A phenylalanine, set in a helix beside a leucine and one turn from a valine, gives a hydrophobic character to this site on the probable adenylyl-sulfate kinase of Bacillus subtilis. The binder is a helical minibinder of 72 residues. All structures and outcomes here are predictions, with no measurements behind them.

Target sequence: MTHNPNIIWHPAAISKSDRQSLNGHKSCVLWFTGLSGSGKSVLANAVDEKLYRKGIQSYVLDGDNIRHGLNKDLGFQTGDRIENIRRIGEVAKLFVDSGQMILTAFISPFREDRDMVRALFPKGEFFEIYVKCPLHVCEQRDPKGLYKKARNGEIKHFTGIDSPYEAPLSPDFIIESDQTSISDGADLIINALQNRGII

Starting binder: RNYSAASESYLEKLNALFSRTPEERKRNARLLRLARRYLDRHPGGLGVALIKVAQAFLYGRFEEAIRWFESH

Backbone model:
């Protein structure tokens, strides 16, 4: 029943370990989660800048390129949330397998979805970073005017207003962005990566 | 250039995630040709090529990505 295709081994394949050795660092996902207006994107970009200054191969996938609700500028189809998050996870895996650090700054409001992505990675290659900011602070900040639009009905299914956010139960990091500067939060993450020998 | 060929395998894996129908394969083909050309010209450019293609696929910003590759 099993077909044996004519498979030719390519012994010169460049492994993840070879790429990490070439790059001089390990690779992992830094998965930022939190409400809109919590500072996920600003923190992720601050970490990315610090990684860059250290010669680390890192890149950001940022949900800020999705404007004015989920239905207008999404790369994701409405009602296909699970498949879209799975694809983001597989993209992140390609970065990690190629020796790159990948930082993802999406709200990613559901625990089940984040746990599905986490399961794609061995221990030590996925770090969940909870950017914790109370809803009322995020709404007061409203840096893109999105909470105002959600409150007036211009945006539907907006996380924190008419759609839930499920805080991580066991995040690798909690950054209280209403109490901690962006620079201090980024330093905490960088120092932890250094202490673990990743960078 | 074995390093460039190995790097192209990640573009093929990325393509497979987002180019499942004949329509998707046709739509995505130009972007991927440009990305492969970029990798041929920039041996250390794997991460840049991956992020540009991934952003196009995830966010639907194909024309922006095409223009970027055409200018680099």
């Amino acid at each position: 029943m099993t077909h044996n295709p004519n498979i030719i081994w390519h012994p010169a394949a460049i492994s993840k370990s070879d790429r990490q050795s070439l790059n001089g660092h390990k690779s992992c996902v830094l998965w930022f989660t939190g409400l809109s207006g919590s500072g996920k994107s600003v923190l992720a970009n601050a970490v990315d800048e610090k990684l860059y200054r250290k010669g680390i191969q890192s890149y950001v996938l940022d949900g800020d390129n999705i404007r004015h609700g989920l239905n207008k500028d999404l790369g994701f189809q409405t009602g296909d949330r699970i498949e879209n998050i799975r694809r983001i996870g597989e993209v992140a895996k390609l970065f990690v397998d190629s020796g790159q650090m990948i930082l993802t700054a999406f709200i990613s409001p559901f625990r089940e979805d984040r746990d599905m992505v986490r399961a794609l990675f061995p221990k030590g290659e996925f770090f969940e970073i909870y950017v914790k900011c109370p809803l009322h602070v995020c709404e007061q900040r409203d840096p893109k005017g999105l909470y105002k639009k959600a409150r007036n009905g211009e945006i539907k299914h907006f996380t924190g207003i008419d759609s839930p956010y499920e805080a991580p139960l066991s995040p690798d990091f909690i950054i209280e962005s209403d109490q901690t500067s962006i620079s201090d939060g980024a330093d905490l993450i960088i120092n932890a990566l250094q202490n673990r020998g990743i960078i | 250039r074995n390093y460039s060929a190995a790097s192209e395998s990640y573009l093929e894996k990325l393509n497979a995630l987002f180019s499942r129908t004949p329509e998707e394969r046709k739509r995505n083909a130009r972007l991927l040709r440009l990305a492969r050309r970029y990798l041929d010209r920039h041996p250390g450019g794997l991460g840049v090529a991956l992020i540009k293609v991934a952003q196009a696929f995830l966010y639907g910003r194909f024309e922006e990505a095409i223009r970027w590759f055409e200018s680099h």

Each variant is compared with the template, meaning the best design so far. Both chains have a Tyr59, so keep track of which is meant.

The first variant is Y10I+I51K+L58I+Y59E. Binder Tyr10 and Tyr59 hydrogen-bond to the backbones of target Asp97 and Asp62, respectively, while binder Ile51 and Leu58 both touch target Leu61. Predicted affinity turns out lower, and the template stays. Binder Ile10 loses its hydrogen bond, Glu59 keeps its own but gives up packing, and Lys51 brings a charge beside target Phe95. Any of these could outweigh the broader contacts of binder Ile58.

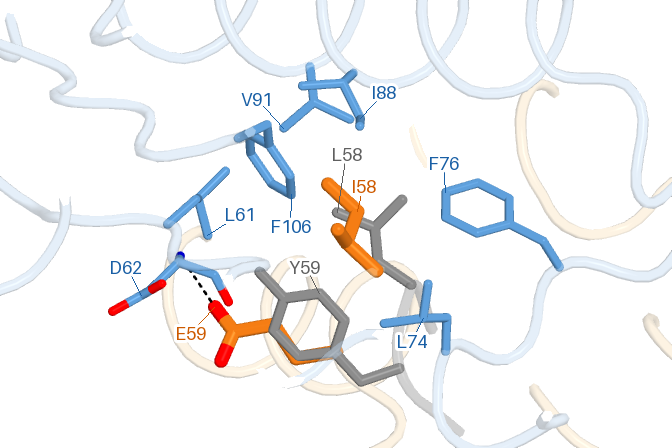
L58I and Y59E near target Asp62, Ile88 and Phe106, with old side chains gray, new ones orange and target residues blue. These views use one predicted model apiece and draw its polar contacts as dashes; the text goes by what most predictions agree on, which may be fewer bonds.

In S4P+A6S+I51Y+F57L, binder Ile51 starts against target Tyr59, Leu61 and Phe95. Binder Ala6 touches target Ile14, binder Phe57 grazes target Gly75, and binder Ser4 has no steady partner. The predicted interaction is strengthened, and this becomes the template. The pose shifts, and binder Tyr51 keeps the old packing while adding a hydrogen bond to the backbone of target Val60. A ring with a polar tip plausibly suits this strand, though the gain belongs to all four mutations together.

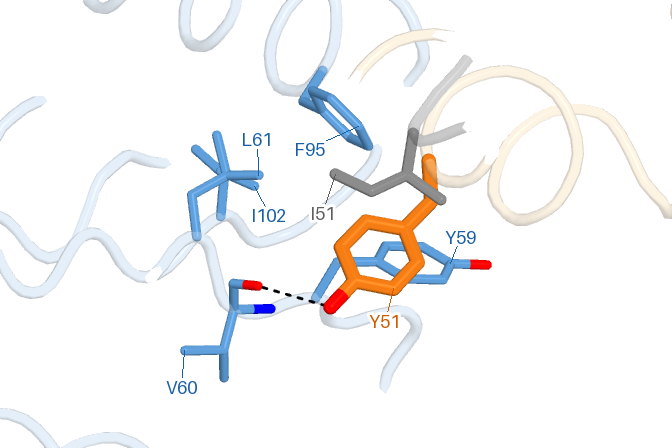
I51Y among target Tyr59, Val60, Leu61 and Phe95.

F18W+R61S changes binder Phe18, which lies on target Arg87 and Val91, and binder Arg61, which hydrogen-bonds to target Asn65. The pair destabilizes the modelled complex and is dropped. Tryptophan reaches the same partners as phenylalanine, and serine makes no lasting contact. The larger ring may fit less well, but its effect cannot be separated from the lost bond.

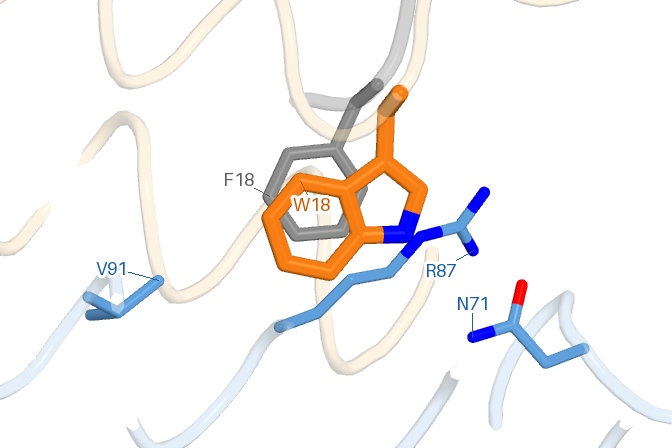
F18W beside target Arg87 and Val91.

S7D+Y10I+Y51A replaces the binder's unengaged Ser7 and the tyrosines bonded to the backbones of target Asp97 and Val60. Computed against the template, the outcome is strongly negative for binding. Binder Asp7 gains a salt bridge to target Arg19, but both tyrosine hydrogen bonds disappear and the pose moves. Alanine reaches only target Tyr59, so lost packing probably adds to the cost.

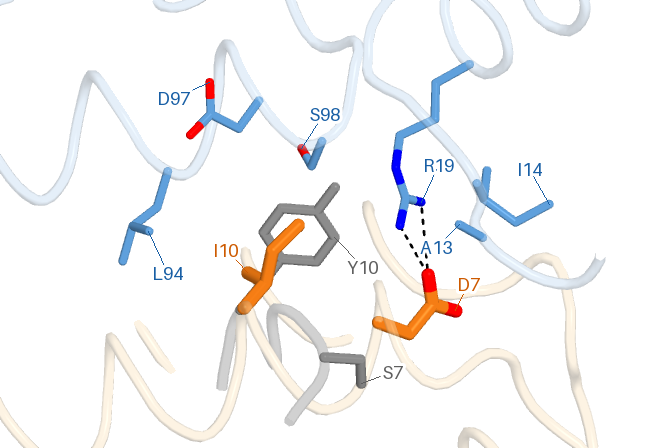
Y10I and S7D with target Arg19, Leu94, Asp97 and Ser98.

R20G+Y51K again changes the tyrosine on the target strand, along with binder Arg20, which pairs with target Glu83 near the like charges of target Arg86 and Arg87. With these mutations, the binder is predicted to bind far less tightly. Glycine makes no steady contact, and in a shifted pose lysine keeps the bond to target Val60 without the ring's packing. That hydrogen bond alone is apparently not enough.

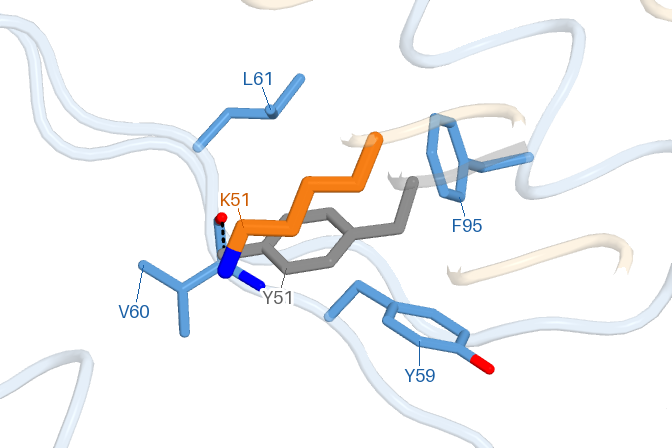
Y51K facing target Tyr59, Val60, Leu61 and Phe95.

V48A+Y51D alters the same tyrosine and binder Val48, which rests on target Tyr59 and bonds to it through its own backbone. Predicted affinity is about unchanged, and the template is kept. Alanine preserves that backbone bond, while aspartate touches target Tyr59 and Phe95 but loses target Val60. New contacts between the binder's N-terminus and target Pro11 and Arg19 may compensate, though the contacts do not really explain why a charge is tolerated here.

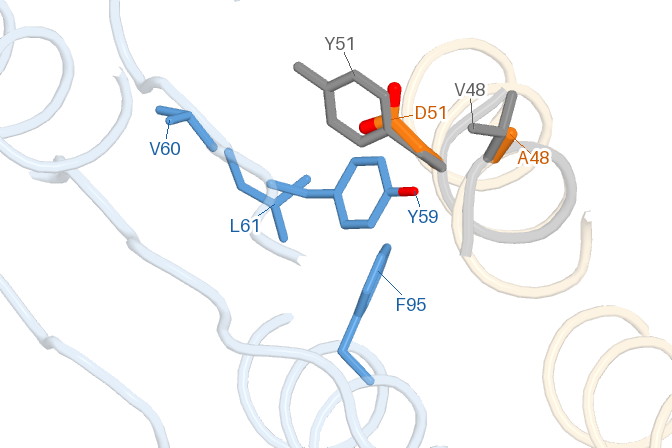
Y51D and V48A near target Tyr59, Val60 and Phe95.

S7E+L50M+Y59N+R61S involves the binder's free Ser7, its Leu50 on target Phe95, and its Tyr59 and Arg61, both on target Asn65. The modelled interaction is roughly preserved, so the template stands. Glutamate pairs with target Arg19, and methionine spreads over target Leu94, Phe95 and Ser98. Asparagine loses the bond to target Asp62, and serine lets go of target Asn65. Gains and losses may cancel.

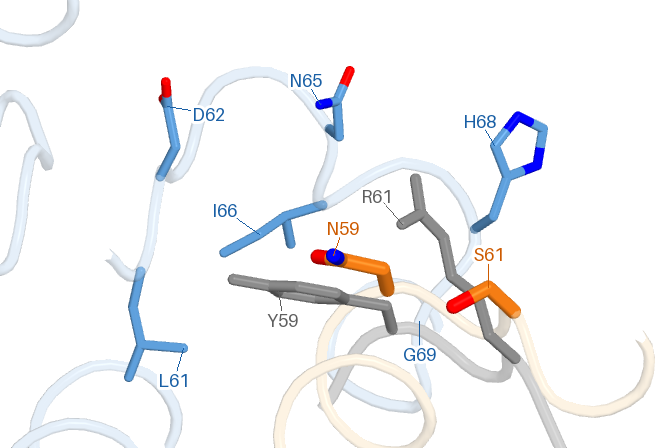
Y59N and R61S by target Asp62, Asn65, Ile66 and Gly69.

In K26R+V48E+L58I, binder Lys26 has no steady partner, binder Val48 lies on target Tyr59, and binder Leu58 meets target Leu61. The set slightly stabilizes the predicted complex and becomes the template. Binder Ile58 now reaches target Ile88 and Val91 too, glutamate retains the backbone bond, and arginine stays unengaged. A better fit of isoleucine among aliphatic side chains is a reasonable, though unisolated, explanation.

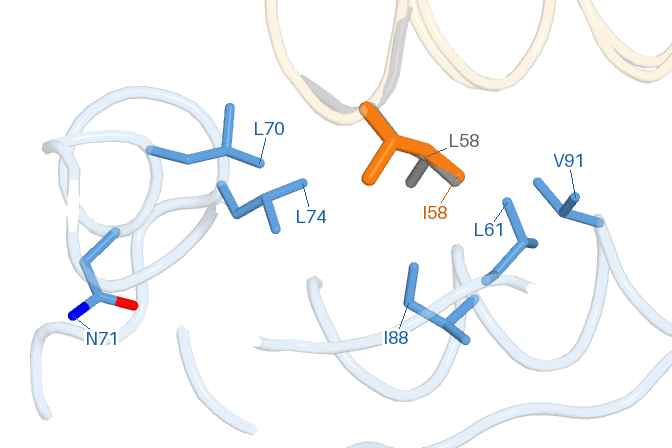
L58I among target Leu61, Ile88 and Val91.

R1Y+L17Y+F18Y+I58T changes the binder's free Arg1, its Leu17 on target Glu90, and its Phe18 and Ile58, which share target Val91. The computed outcome is strongly negative for binding. No reliable pose emerges, so new contacts cannot be described. Adding hydroxyl groups to a largely nonpolar face is one possible cause.

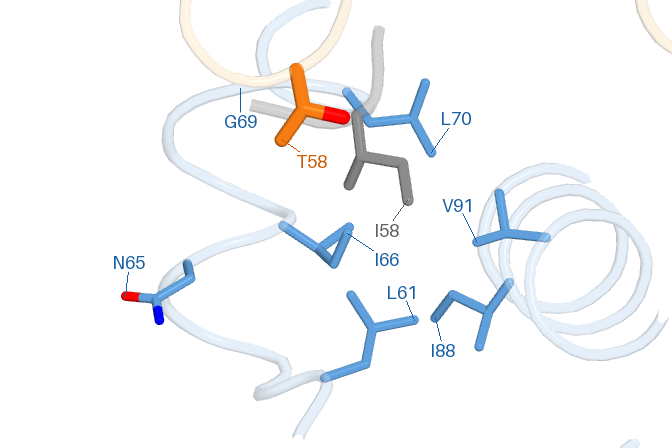
I58T with target Leu61, Ile66, Ile88 and Val91.

L32M+F69L mutates residues in the binder's second and fourth helices, neither in steady contact with the target. The binder is predicted to bind slightly more tightly, and both mutations are carried forward. The new side chains also stay off the target. Binder Arg61 regains packing on target Asn65, but the contacts offer no direct explanation.

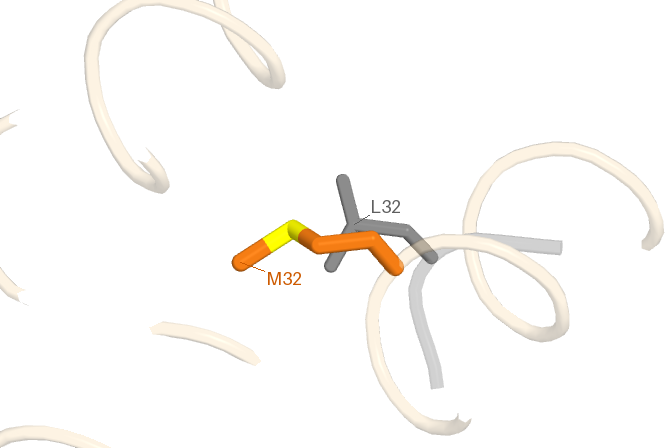
L32M, with no target residue near enough to draw.

In R20Y+L46Y+A54W+G60D, binder Arg20 starts paired with target Glu83 and binder Leu46 on target Ser98. Binder Ala54 just brushes target Val91 and Phe95, and binder Gly60 is free. Predicted affinity turns out far lower. Binder Tyr46 gains hydrogen bonds to target Asn23 and Ser98, and tryptophan meets target Leu61, Val91 and Phe95. However, the salt bridge goes, as does the bond from binder Tyr10 to target Asp97. The added bulk may displace the binder's first helix.

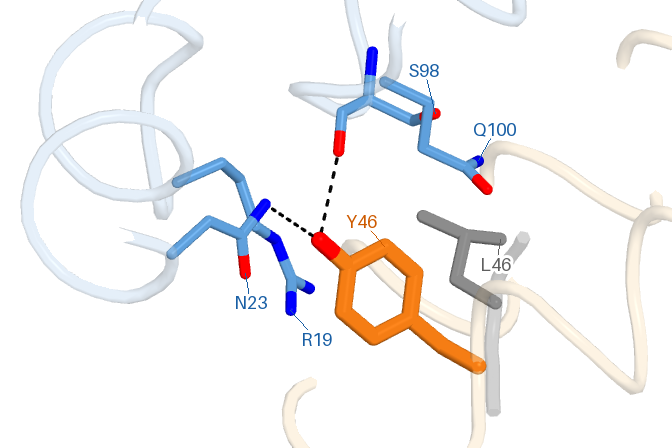
L46Y near target Arg19, Asn23, Ser98 and Gln100.

N15D+E48A+Y59F changes the binder's unengaged Asn15, its Glu48 bonded to target Tyr59, and its Tyr59 bonded to target Asp62. The predicted interaction is essentially preserved, and the template remains. Aspartate finds no partner, and alanine keeps the backbone bond. Phenylalanine loses the hydroxyl's bond but adds target Leu61 and Phe106 to its packing, which may be an even trade.

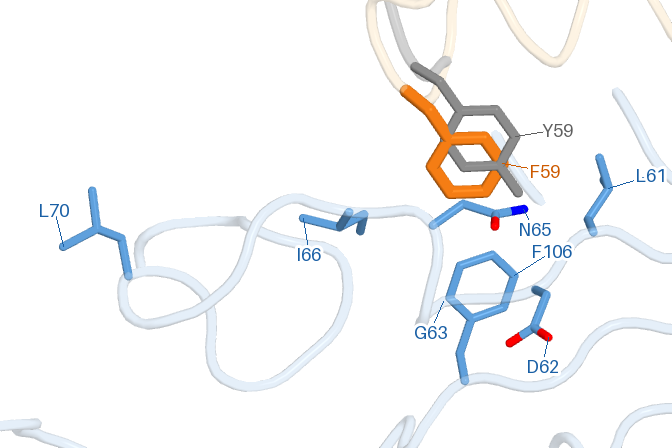
Y59F among target Leu61, Asp62, Asn65, Ile66 and Phe106.

Y51H+I58V+Y59Q replaces binder residues that cover the target strand from Tyr59 to Asp62 and its helical neighbours. The modelled complex is about as stable as before, so the template holds. Histidine keeps the bond to target Val60, valine moves to target Phe106, and glutamine bonds to both backbone and side chain of target Asp62. These polar contacts may offset the reduced packing.

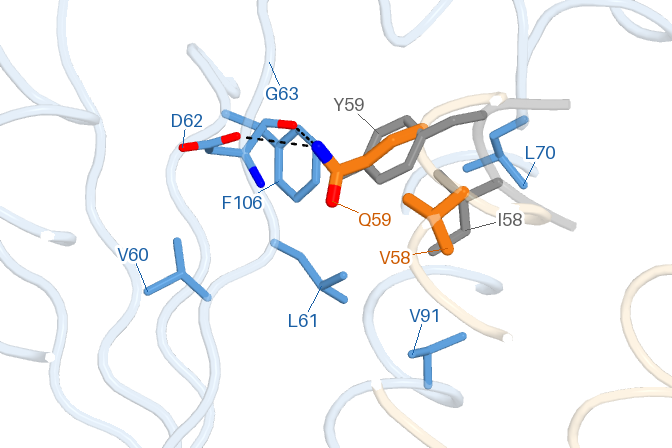
Y59Q and I58V with target Leu61, Asp62, Leu70 and Phe106.

In S6Q+K13M, binder Ser6 begins in faint contact with target Arg19, and binder Lys13 lies on target Leu94. Computed against the template, the outcome is negative for binding. Glutamine touches target Ile14 and methionine stays on target Leu94, so the contacts leave the decline unexplained.

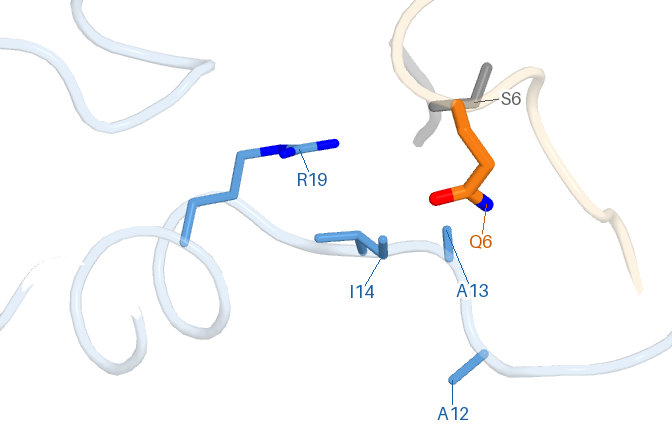
S6Q beside target Ala13, Ile14 and Arg19.

The best design overall is the L32M+F69L variant, which also carries S4P+A6S+I51Y+F57L and K26R+V48E+L58I. It is predicted to bind far better than the start, with a confidently modelled interface.

Final binder: RNYPASSESYLEKLNALFSRTPEERRRNARLMRLARRYLDRHPGGLGEALYKVAQALIYGRFEEAIRWLESH

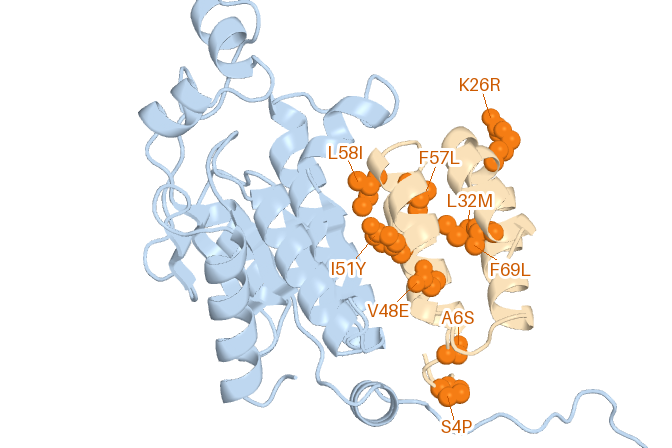
The final complex, with the target pale blue, the binder pale orange and side chains that differ from the start as orange spheres.

The predictions favor a binder whose first and third helices cover target Leu61, Ile88, Val91, Leu94 and Phe95, with hydrogen bonds to the target backbone around that patch. On the binder's first helix they favor Tyr10 for its bond to target Asp97, Lys13 and Leu14 against target Leu94, and nonpolar residues at binder positions 17 and 18. On the third helix they favor a hydrophobic residue at 50, tyrosine at 51 for both packing and hydrogen bonding, a small residue at 54 and isoleucine at 58. Histidine and aspartate at 51 also appear in variants that hold level.

Binder position 48 is permissive, probably because it bonds through its backbone, and position 59 accepts a ring or an amide in the combinations tried. The predictions argue against sets containing isoleucine at binder position 10, lysine at 51, larger rings at 18, replacement of binder Arg20, or extra bulk at 46 and 54. Because these mutations always come with others, each is a caution rather than a proven individual effect.